# Nanobody variants against a Parabacteroides anti-sigma factor antagonist

The target is an anti-sigma factor antagonist from Parabacteroides.

Target sequence: MEVVIDQKGEETVIKIKGRLDTNTARECEEKVLPVWENPGVKVCVDCSDLEYVSSAGLRLFLILQKMTTAKKGSLRLIGMRNVVRETFSLTGFNALFKIEDVK

Starting nanobody, numbered sequentially along the chain: EVQLVESGGGVVQPGGSLRLSCAASGFSIRNSWLYWYRQAAGIERELIASIYDGDFTWYVDSVKGRFTISRDNSENTMYLQMNSLRAEDTGLYYCATLRERRERSFLVWGQGTLVTVSS

Predicted starting complex, target first:
């Protein structure tokens, strides 16, 4: 699992690569937490190289959403692959997150 | 075999309360994603609440503040406390849990319990 954080204009892009399971989700959380340091942050999570999300990995996305709400920011997810998209559909996460095609 | 069995549904007046139970067998609810869905006649099932280990809870806006999801790991049972019930809360209530096999995710569902809110 690899995570890359980049600032593109007013938006912070977090690209997650590989697999999110119990250990890698914790590692990812620790690396991305500083993004929500300031209020009003606009975050885009690039899921185009995200291959798999376990049930533990789903918890990470809820944490990101909670932090976004607490900071009155915005959060959108892009580039989601079919396997991950199916998991989000099954669990109703589509209603919780703004999921878009790559732009 | 993973099984979920709902109970506690019934007929209640607007403003009343009900407590639903979801008894799990064949797995431990500890460290599991657990859900309540509901389905009114002619409408798709709607996710209304979820809970995960570590006290992460989520609610759809239409029930937030009125419904409380909880669980008792020692009884391997999840609950939904429904207060201030409204006519639009009428429907079949299902519990569900997220399972994984060969890196594919799927839900296992209970049979449902009917809640009717009418005067």
């Amino acid at each position: 699992m690899e995570v890359v954080i980049d600032q593109k204009g007013e938006e912070t892009v977090i690209k997650i690569k590989g697999r999110l399971d119990t250990n890698t989700a914790r590692e990812c959380e620790e690396k991305v937490l500083p993004v929500w340091e300031n209020p009003g942050v606009k975050v885009c999570v690039d899921c185009s190289d995200l291959e798999y999300v376990s049930s533990a990995g789903l918890r990470l996305f809820l944490i990101l959403q909670k932090m976004t709400t607490a900071k009155k920011g915005s959060l959108r997810l892009i580039g989601m692959r079919n396997v991950v998209r199916e998991t989000f559909s099954l669990t109703g996460f589509n209603a919780l997150f703004k999921i878009e095609d790559v732009k | 075999e993973v099984q979920l069995v709902e109970s506690g549904g019934g007929v209640v007046q607007p403003g009343g309360s009900l407590r639903l139970s979801c008894a799990a067998s064949g797995f431990s609810i500890r460290n599991s994603w657990l859900y309540w869905y509901r389905q009114a006649a002619g409408i798709e099932r709607e996710l209304i609440a979820s809970i995960y280990d570590g006290d992460f809870t989520w609610y759809v806006d239409s029930v937030k503040g009125r419904f409380t999801i909880s669980r008792d790991n020692s009884e391997n049972t999840m609950y939904l406390q429904m207060n201030s019930l409204r006519a639009e809360d009428t429907g079949l209530y299902y519990c569900a849990t997220l399972r994984e096999r060969r890196e594919r995710s799927f839900l296992v569902w209970g049979q449902g319990t009917l809640v009717t809110v009418s005067s």

All structures and binding outcomes here are computational predictions, and none has been measured.

## 1. Binder position 107

Does tyrosine in place of Leu107 damage predicted binding? It does, and the starting design remains the incumbent, the best design so far.

Leu107, in the binder's CDR3 loop, rests against target Leu90. The tyrosine variant cannot be placed reliably on the target, so its contacts are unknown. A larger ring with a polar tip may fit this hydrophobic spot poorly.

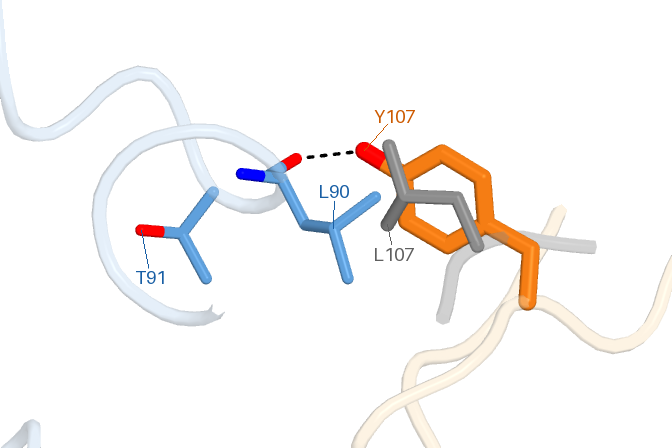
Tyrosine in place of Leu107 near target Leu90 and Thr91, with the old side chain gray, the new one orange and target residues blue. Dashes in these pictures mark polar contacts in a single prediction; the text goes by what most predictions agree on, which may be fewer bonds.

## 2. Binder position 98

Does glutamate in place of Leu98 enhance predicted affinity over the incumbent? No, it diminishes it, and the mutation is dropped.

Leu98 in CDR3 lies against target Ser55 and Thr91. The variant yields no dependable model of the complex, plausibly because burying a charge without a partner is costly.

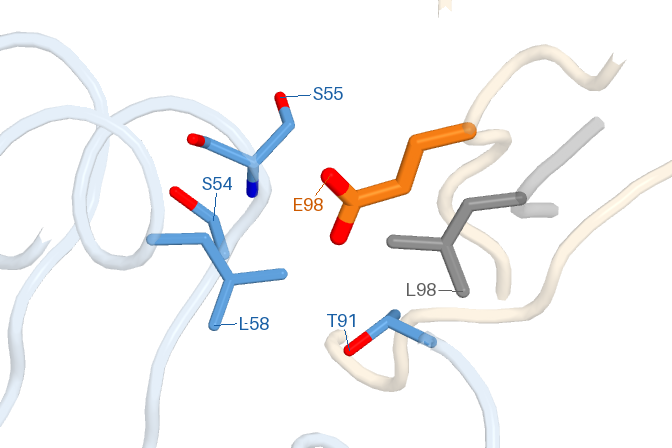
Glutamate in place of Leu98, with target Ser54, Ser55, Leu58 and Thr91.

## 3. Binder position 58

Does phenylalanine in place of Trp58 strengthen the binder's modelled hold? No, it stays roughly where it was, and the incumbent stands.

Either ring at this CDR2 position touches target Leu96, suggesting that tryptophan's extra bulk is dispensable. Elsewhere, binder Phe56 gains contact with target Leu62, while binder Ser105 loses its hydrogen bond to target Thr87.

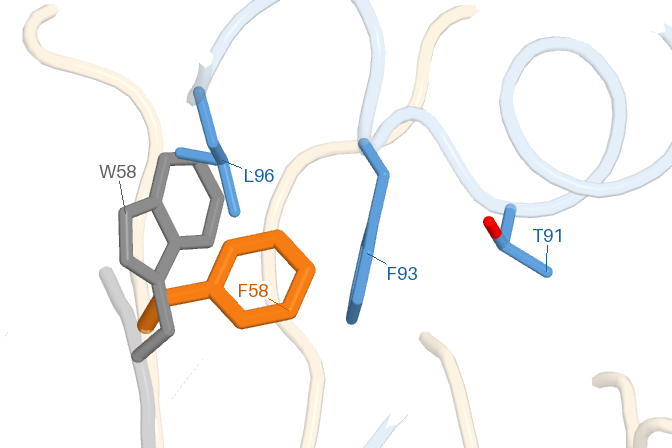
Phenylalanine in place of Trp58, with target Thr91, Phe93 and Leu96.

## 4. Binder position 58

How does predicted affinity change with methionine in place of Trp58? It holds steady, so tryptophan stays.

The flexible methionine keeps the contact with target Leu96 and also reaches Phe93. Target Arg59 gains a salt bridge to binder Asp53 but loses contact with binder Trp33, and binder Phe56 meets target Leu62. Added contacts need not make a better design.

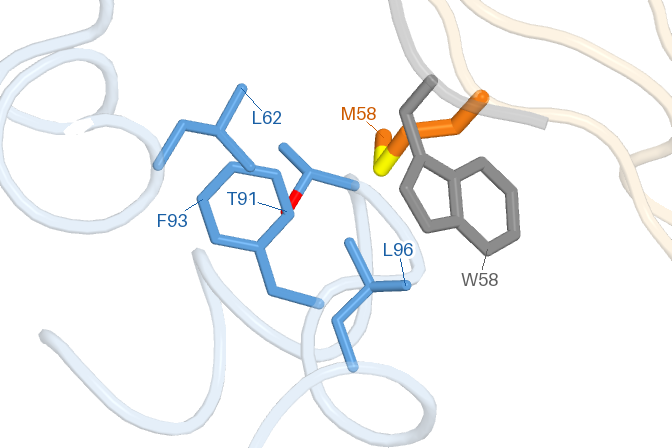
Methionine in place of Trp58, with target Leu62, Thr91, Phe93 and Leu96.

## 5. Binder position 57

Is binding expected to get worse or better with tryptophan in place of Thr57? Most likely neither, and the incumbent remains.

Neither residue at this CDR2 position steadily touches the target, which may explain the tolerance. Nearby, binder Phe56 picks up target Leu62 as binder Trp33 lets go of target Arg59.

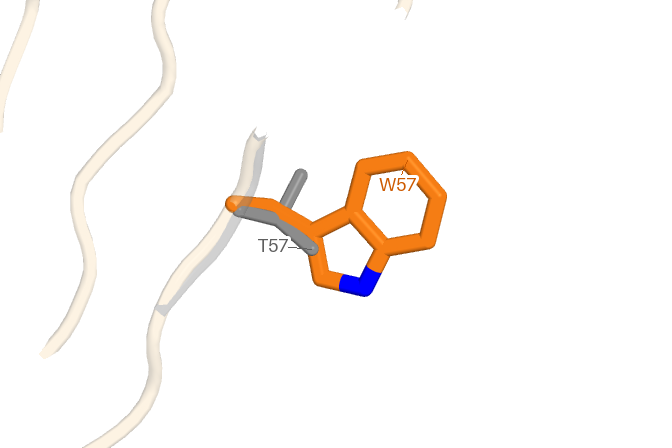
Tryptophan in place of Thr57, with the old binder laid onto the new pose and no target residue close enough to draw.

## 6. Binder positions 52 and 106

Do tryptophan in place of Tyr52 and proline in place of Phe106 together damage predicted binding? They do, and both are dropped.

In the incumbent, Tyr52 of CDR2 leans on target Arg59, and Phe106 of CDR3 only grazes target Leu90. How the variant would sit is uncertain. The bigger ring could crowd the interface, or proline could distort its loop, but this round cannot separate the two.

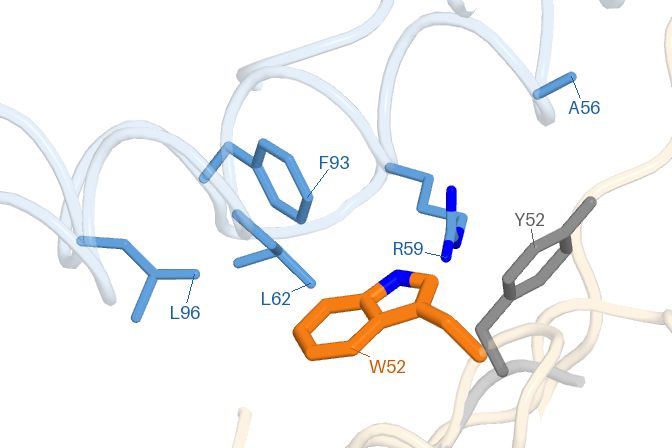
Tryptophan in place of Tyr52, laid onto the earlier design's pose, with target Ala56, Arg59, Leu62, Phe93 and Leu96.

## 7. Binder position 53

Does serine in place of Asp53 enhance predicted affinity? No, it is comparable, and aspartate stays.

Neither side chain at this CDR2 position makes lasting contact with the target, so the negative charge seems to contribute little in this pose.

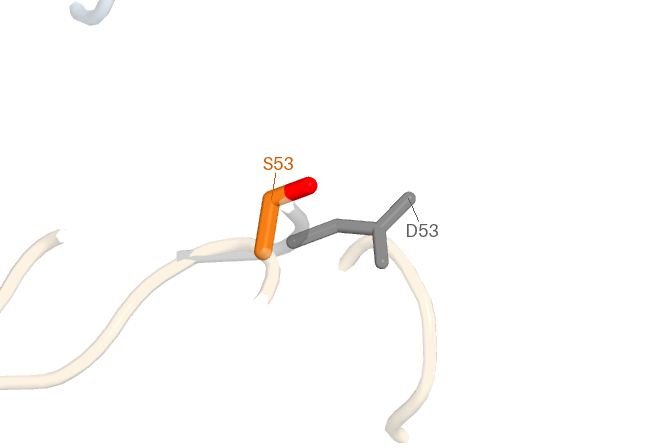
Serine in place of Asp53, with no target residue close enough to draw.

## 8. Binder position 33

Does phenylalanine in place of Trp33 strengthen the modelled hold on the target? Yes, greatly, and this variant becomes the incumbent.

Trp33 in CDR1 touches target Ser55, hydrogen-bonds to its backbone, and lies against Leu58, Arg59, Leu62 and Phe93. Phenylalanine gives up Ser55 but keeps the rest, and the binder shifts.

The backbone of binder Asn31 now hydrogen-bonds to target Arg59, and binder Tyr35 bonds to the backbone of target Thr91. Binder Tyr52 moves from target Arg59 to Leu62. In exchange, binder Phe56 leaves Arg59, and framework Tyr37 loses its bond to the backbone of target Leu90. The smaller ring probably lets the binder settle more favorably while still covering this largely hydrophobic patch.

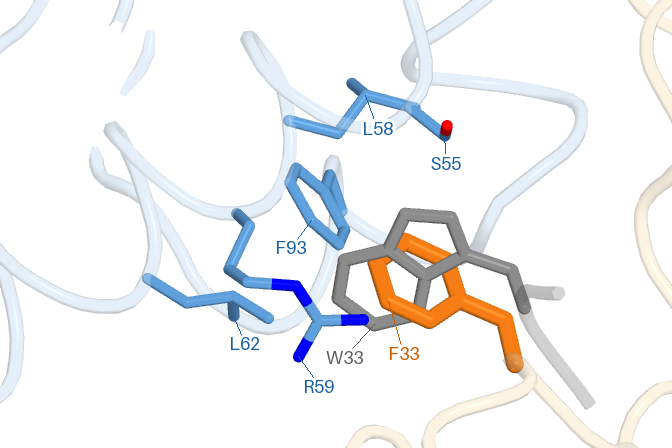
Phenylalanine in place of Trp33, with target Ser55, Leu58, Arg59, Leu62 and Phe93.

## 9. Binder positions 53 and 56

What happens to predicted affinity with proline in place of Asp53 and isoleucine in place of Phe56? It rises, and both CDR2 mutations are carried forward.

Asp53 only brushes target Arg59 and Lys66, whereas proline sits against Arg59 and Leu62. Isoleucine keeps phenylalanine's contact with target Leu96 and trades Lys66 for Leu62. Binder Glu100 also gains contact with target Ser55 and a hydrogen bond to its backbone. Better nonpolar coverage of Leu62 may be responsible, though neither mutation can be credited alone.

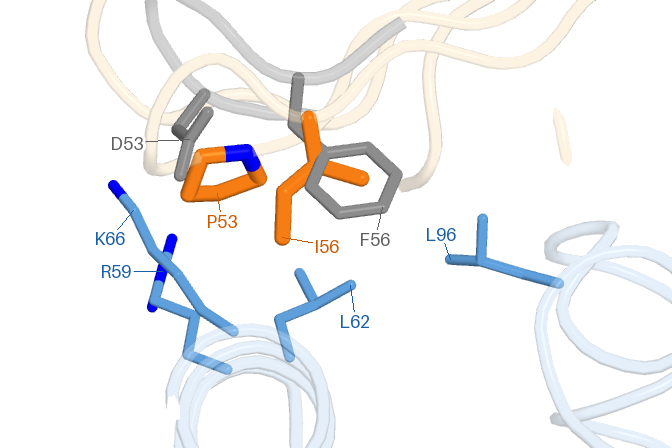
Proline in place of Asp53 and isoleucine in place of Phe56, with target Arg59, Leu62, Lys66 and Leu96.

## 10. Binder position 29

Does computed binding get worse or better with valine in place of Ile29? Most likely neither, so isoleucine stays.

This CDR1 position has no steady contact with the target in either form, and the mutation merely shortens a branched hydrophobic side chain.

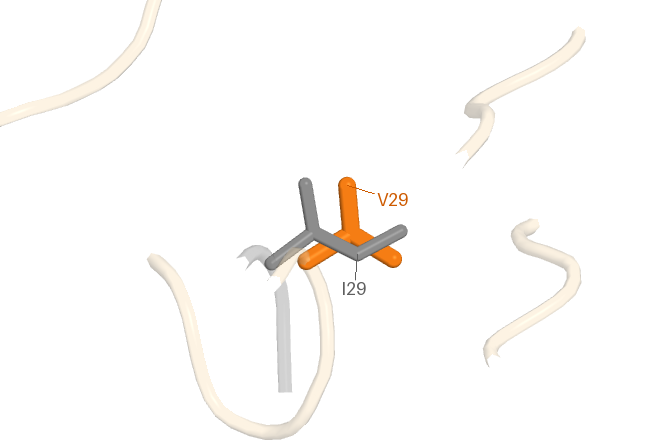
Valine in place of Ile29, with no target residue close enough to draw.

## 11. Binder position 33

Does serine in place of Phe33 damage predicted binding? It does, severely, and phenylalanine is retained.

Serine maintains none of the ring's contacts with target Leu58, Arg59, Leu62 and Phe93. Binder Pro53 also loses target Leu62, and binder Leu98 loses target Leu90. A small polar side chain presumably leaves the hydrophobic patch unfilled.

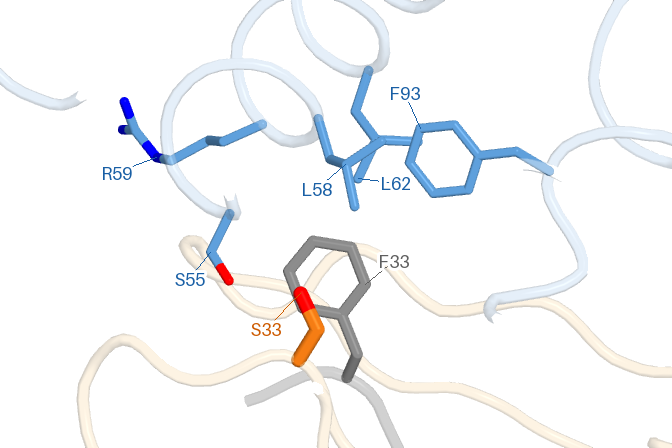
Serine in place of Phe33, with target Ser55, Leu58, Arg59, Leu62 and Phe93.

## 12. Binder position 31

Does glutamine in place of Asn31 enhance predicted affinity over the incumbent? No, it is comparable, and the mutation is not kept.

This CDR1 residue hydrogen-bonds to target Arg59 through its backbone in both designs, which probably makes side-chain length unimportant.

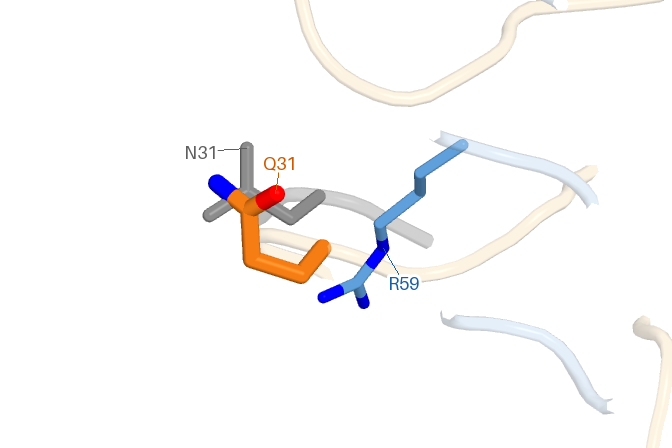
Glutamine in place of Asn31, with target Arg59.

## 13. Binder position 52

Does arginine in place of Tyr52 strengthen the binder's modelled hold? No, it becomes far weaker, and tyrosine stays.

In the incumbent, this CDR2 tyrosine nestles against target Leu62, Phe93 and Leu96 and hydrogen-bonds to the backbone of Thr91. No trustworthy arrangement emerges for the arginine variant. A flexible, charged side chain is likely a poor substitute for a ring among these nonpolar residues.

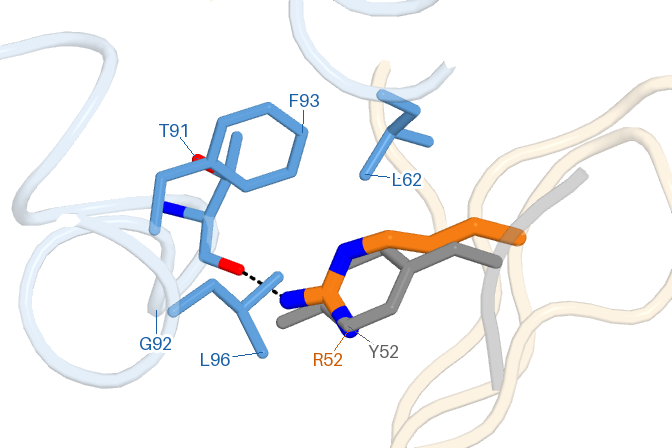
Arginine in place of Tyr52, with target Leu62, Thr91, Gly92, Phe93 and Leu96.

## 14. Binder position 33

How does predicted affinity respond to threonine in place of Phe33? It falls sharply, and the incumbent stands.

Threonine loses the ring's contacts and only skims target Ser55. The pose shifts: binder Tyr35 and Tyr52 lose their hydrogen bonds to the backbone of target Thr91, and that same Tyr52 leaves target Leu96 and meets Arg59. Hydrogen bonds from binder Tyr37 to the target's Leu90 backbone, and between the binder's Pro53 backbone and Arg59, apparently cannot compensate. Like serine, threonine seems too small and polar here.

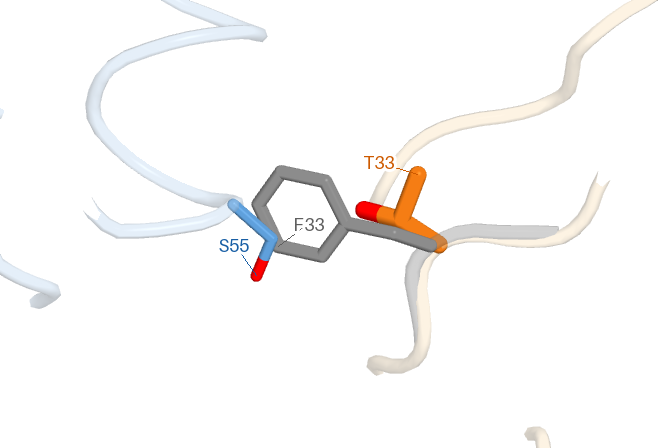
Threonine in place of Phe33 near target Ser55, with the old binder laid onto the new pose.

## 15. Binder position 105

Is binding expected to get worse or better with leucine in place of Ser105? Better, most likely, and the variant becomes the incumbent.

Ser105 in CDR3 scarcely reaches target Thr87 and Leu90, while leucine fits against Ser55 and Thr87. The backbone of binder Glu103 gains a hydrogen bond to target Tyr52, although packing is lost between binder Pro53 and target Arg59, and between binder Glu100 and target Ser55. The larger nonpolar side chain probably fills space that serine leaves open.

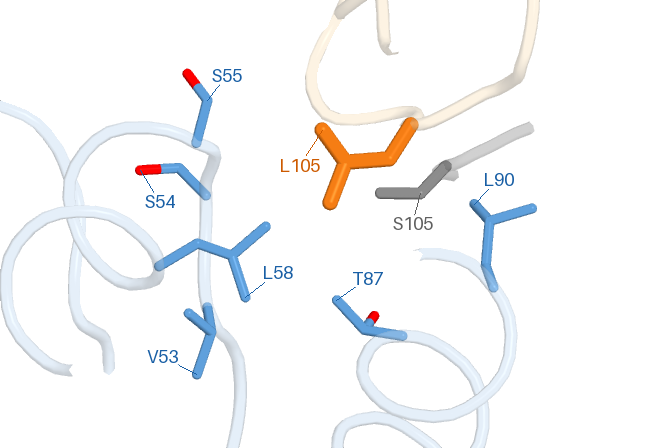
Leucine in place of Ser105, with target Val53, Ser54, Ser55, Leu58, Thr87 and Leu90.

## 16. Binder position 98

Does tyrosine in place of Leu98 harm predicted binding? It does, badly, so leucine stays.

Leucine touches target Leu90 and Thr91, whereas tyrosine retains only Thr91. Together with the glutamate result in round 2, this suggests a site suited to a compact nonpolar side chain.

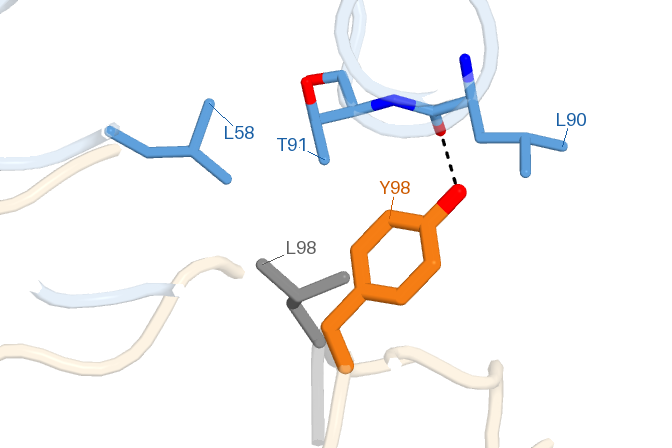
Tyrosine in place of Leu98, with target Leu58, Leu90 and Thr91.

## 17. Binder position 58

Does methionine in place of Trp58 enhance predicted affinity over the present incumbent? No, it is comparable, as in round 4, and tryptophan remains.

Tryptophan now rests on target Ala95, and methionine reaches both Ala95 and Leu96. The position appears to accept various hydrophobic shapes.

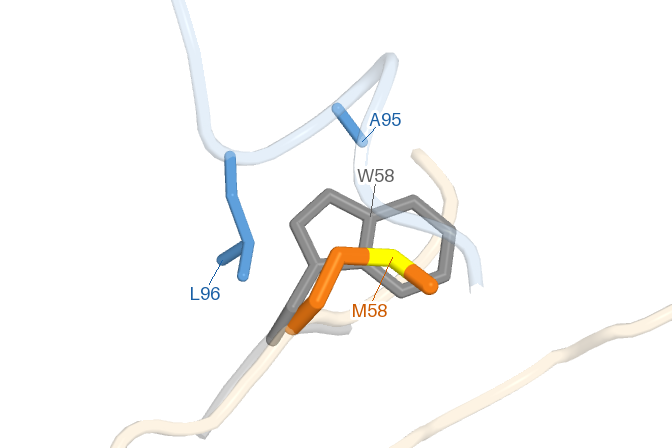
Methionine in place of Trp58, with target Ala95 and Leu96.

## 18. Binder position 54

Does arginine in place of Gly54 strengthen the modelled hold? No, it stays about the same, and glycine is kept.

Both residues hydrogen-bond to target Lys66 through the CDR2 backbone. Arginine also lies along target Ile63 and Lys66, but placing a positive charge near lysine may offset that gain.

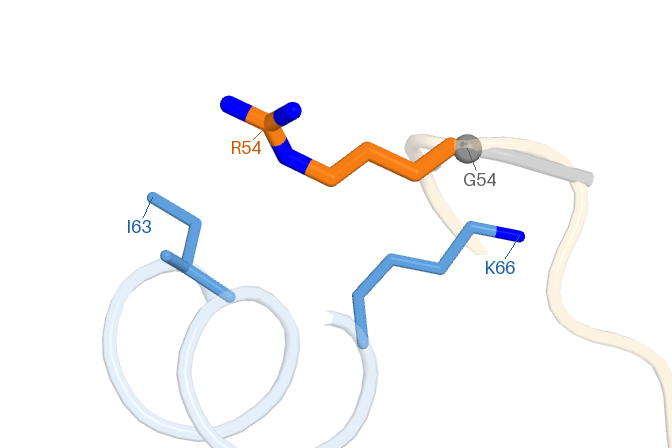
Arginine in place of Gly54, with target Ile63 and Lys66.

## 19. Binder positions 100 and 107

How does predicted affinity change with glutamine in place of Glu100 and arginine in place of Leu107? It falls steeply, and neither CDR3 mutation is kept.

Glutamine preserves glutamate's hydrogen bonds to target Tyr52 and Ser55 but loses contact with Ser54. Arginine replaces leucine's hydrophobic contact with target Leu90 by a hydrogen bond to its backbone. Binder Glu103 loses its backbone bond to target Tyr52, while binder Phe33 and Pro53 gain contact with target Thr91 and Arg59, respectively. Lost packing at position 107 would agree with round 1, but either mutation could be responsible.

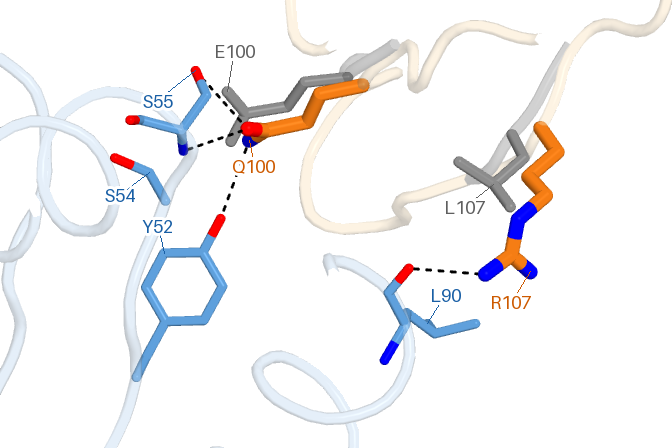
Glutamine in place of Glu100 and arginine in place of Leu107, with target Tyr52, Ser54, Ser55 and Leu90.

## What this target wants from a binder

The best design overall comes from round 15 and differs from the start by Phe33, Pro53, Ile56 and Leu105. It is predicted to bind far better than the start, and its interface is modelled with confidence.

Final sequence: EVQLVESGGGVVQPGGSLRLSCAASGFSIRNSFLYWYRQAAGIERELIASIYPGDITWYVDSVKGRFTISRDNSENTMYLQMNSLRAEDTGLYYCATLRERRERLFLVWGQGTLVTVSS

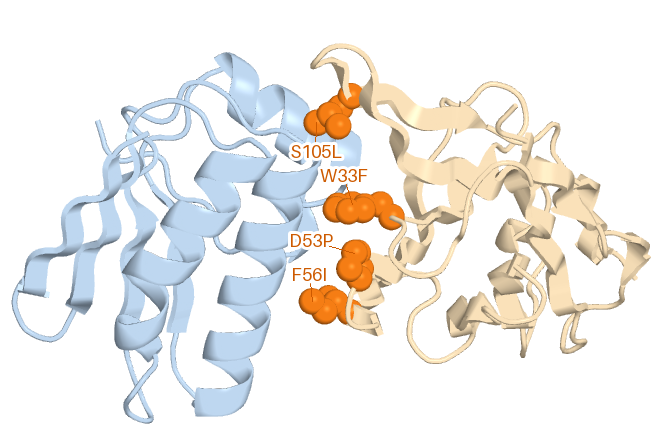
The whole final complex, with the target pale blue, the binder pale orange and side chains that differ from the start as orange spheres.

The predictions favor well-fitted rings over the target's helical patch of Leu58, Leu62, Phe93 and Leu96. At binder position 33, phenylalanine does far better than tryptophan, serine or threonine. At binder position 52, tyrosine combines packing with a hydrogen bond to the target backbone. Pro53 and Ile56, favored as a pair, extend this nonpolar surface.

In CDR3, the models favor leucines at 98, 105 and 107, against target Ser55, Thr87, Leu90 and Thr91. Alongside them, binder Glu100 hydrogen-bonds to target Tyr52 and Ser55, and binder Glu103 forms a salt bridge with target Arg19, although no round isolates the value of either glutamate.

The mutations tried at binder positions 29, 31, 54, 57 and 58 make little predicted difference. The predictions argue against small polar residues at 33, arginine at 52, glutamate at 98, and tyrosine at 98 or 107.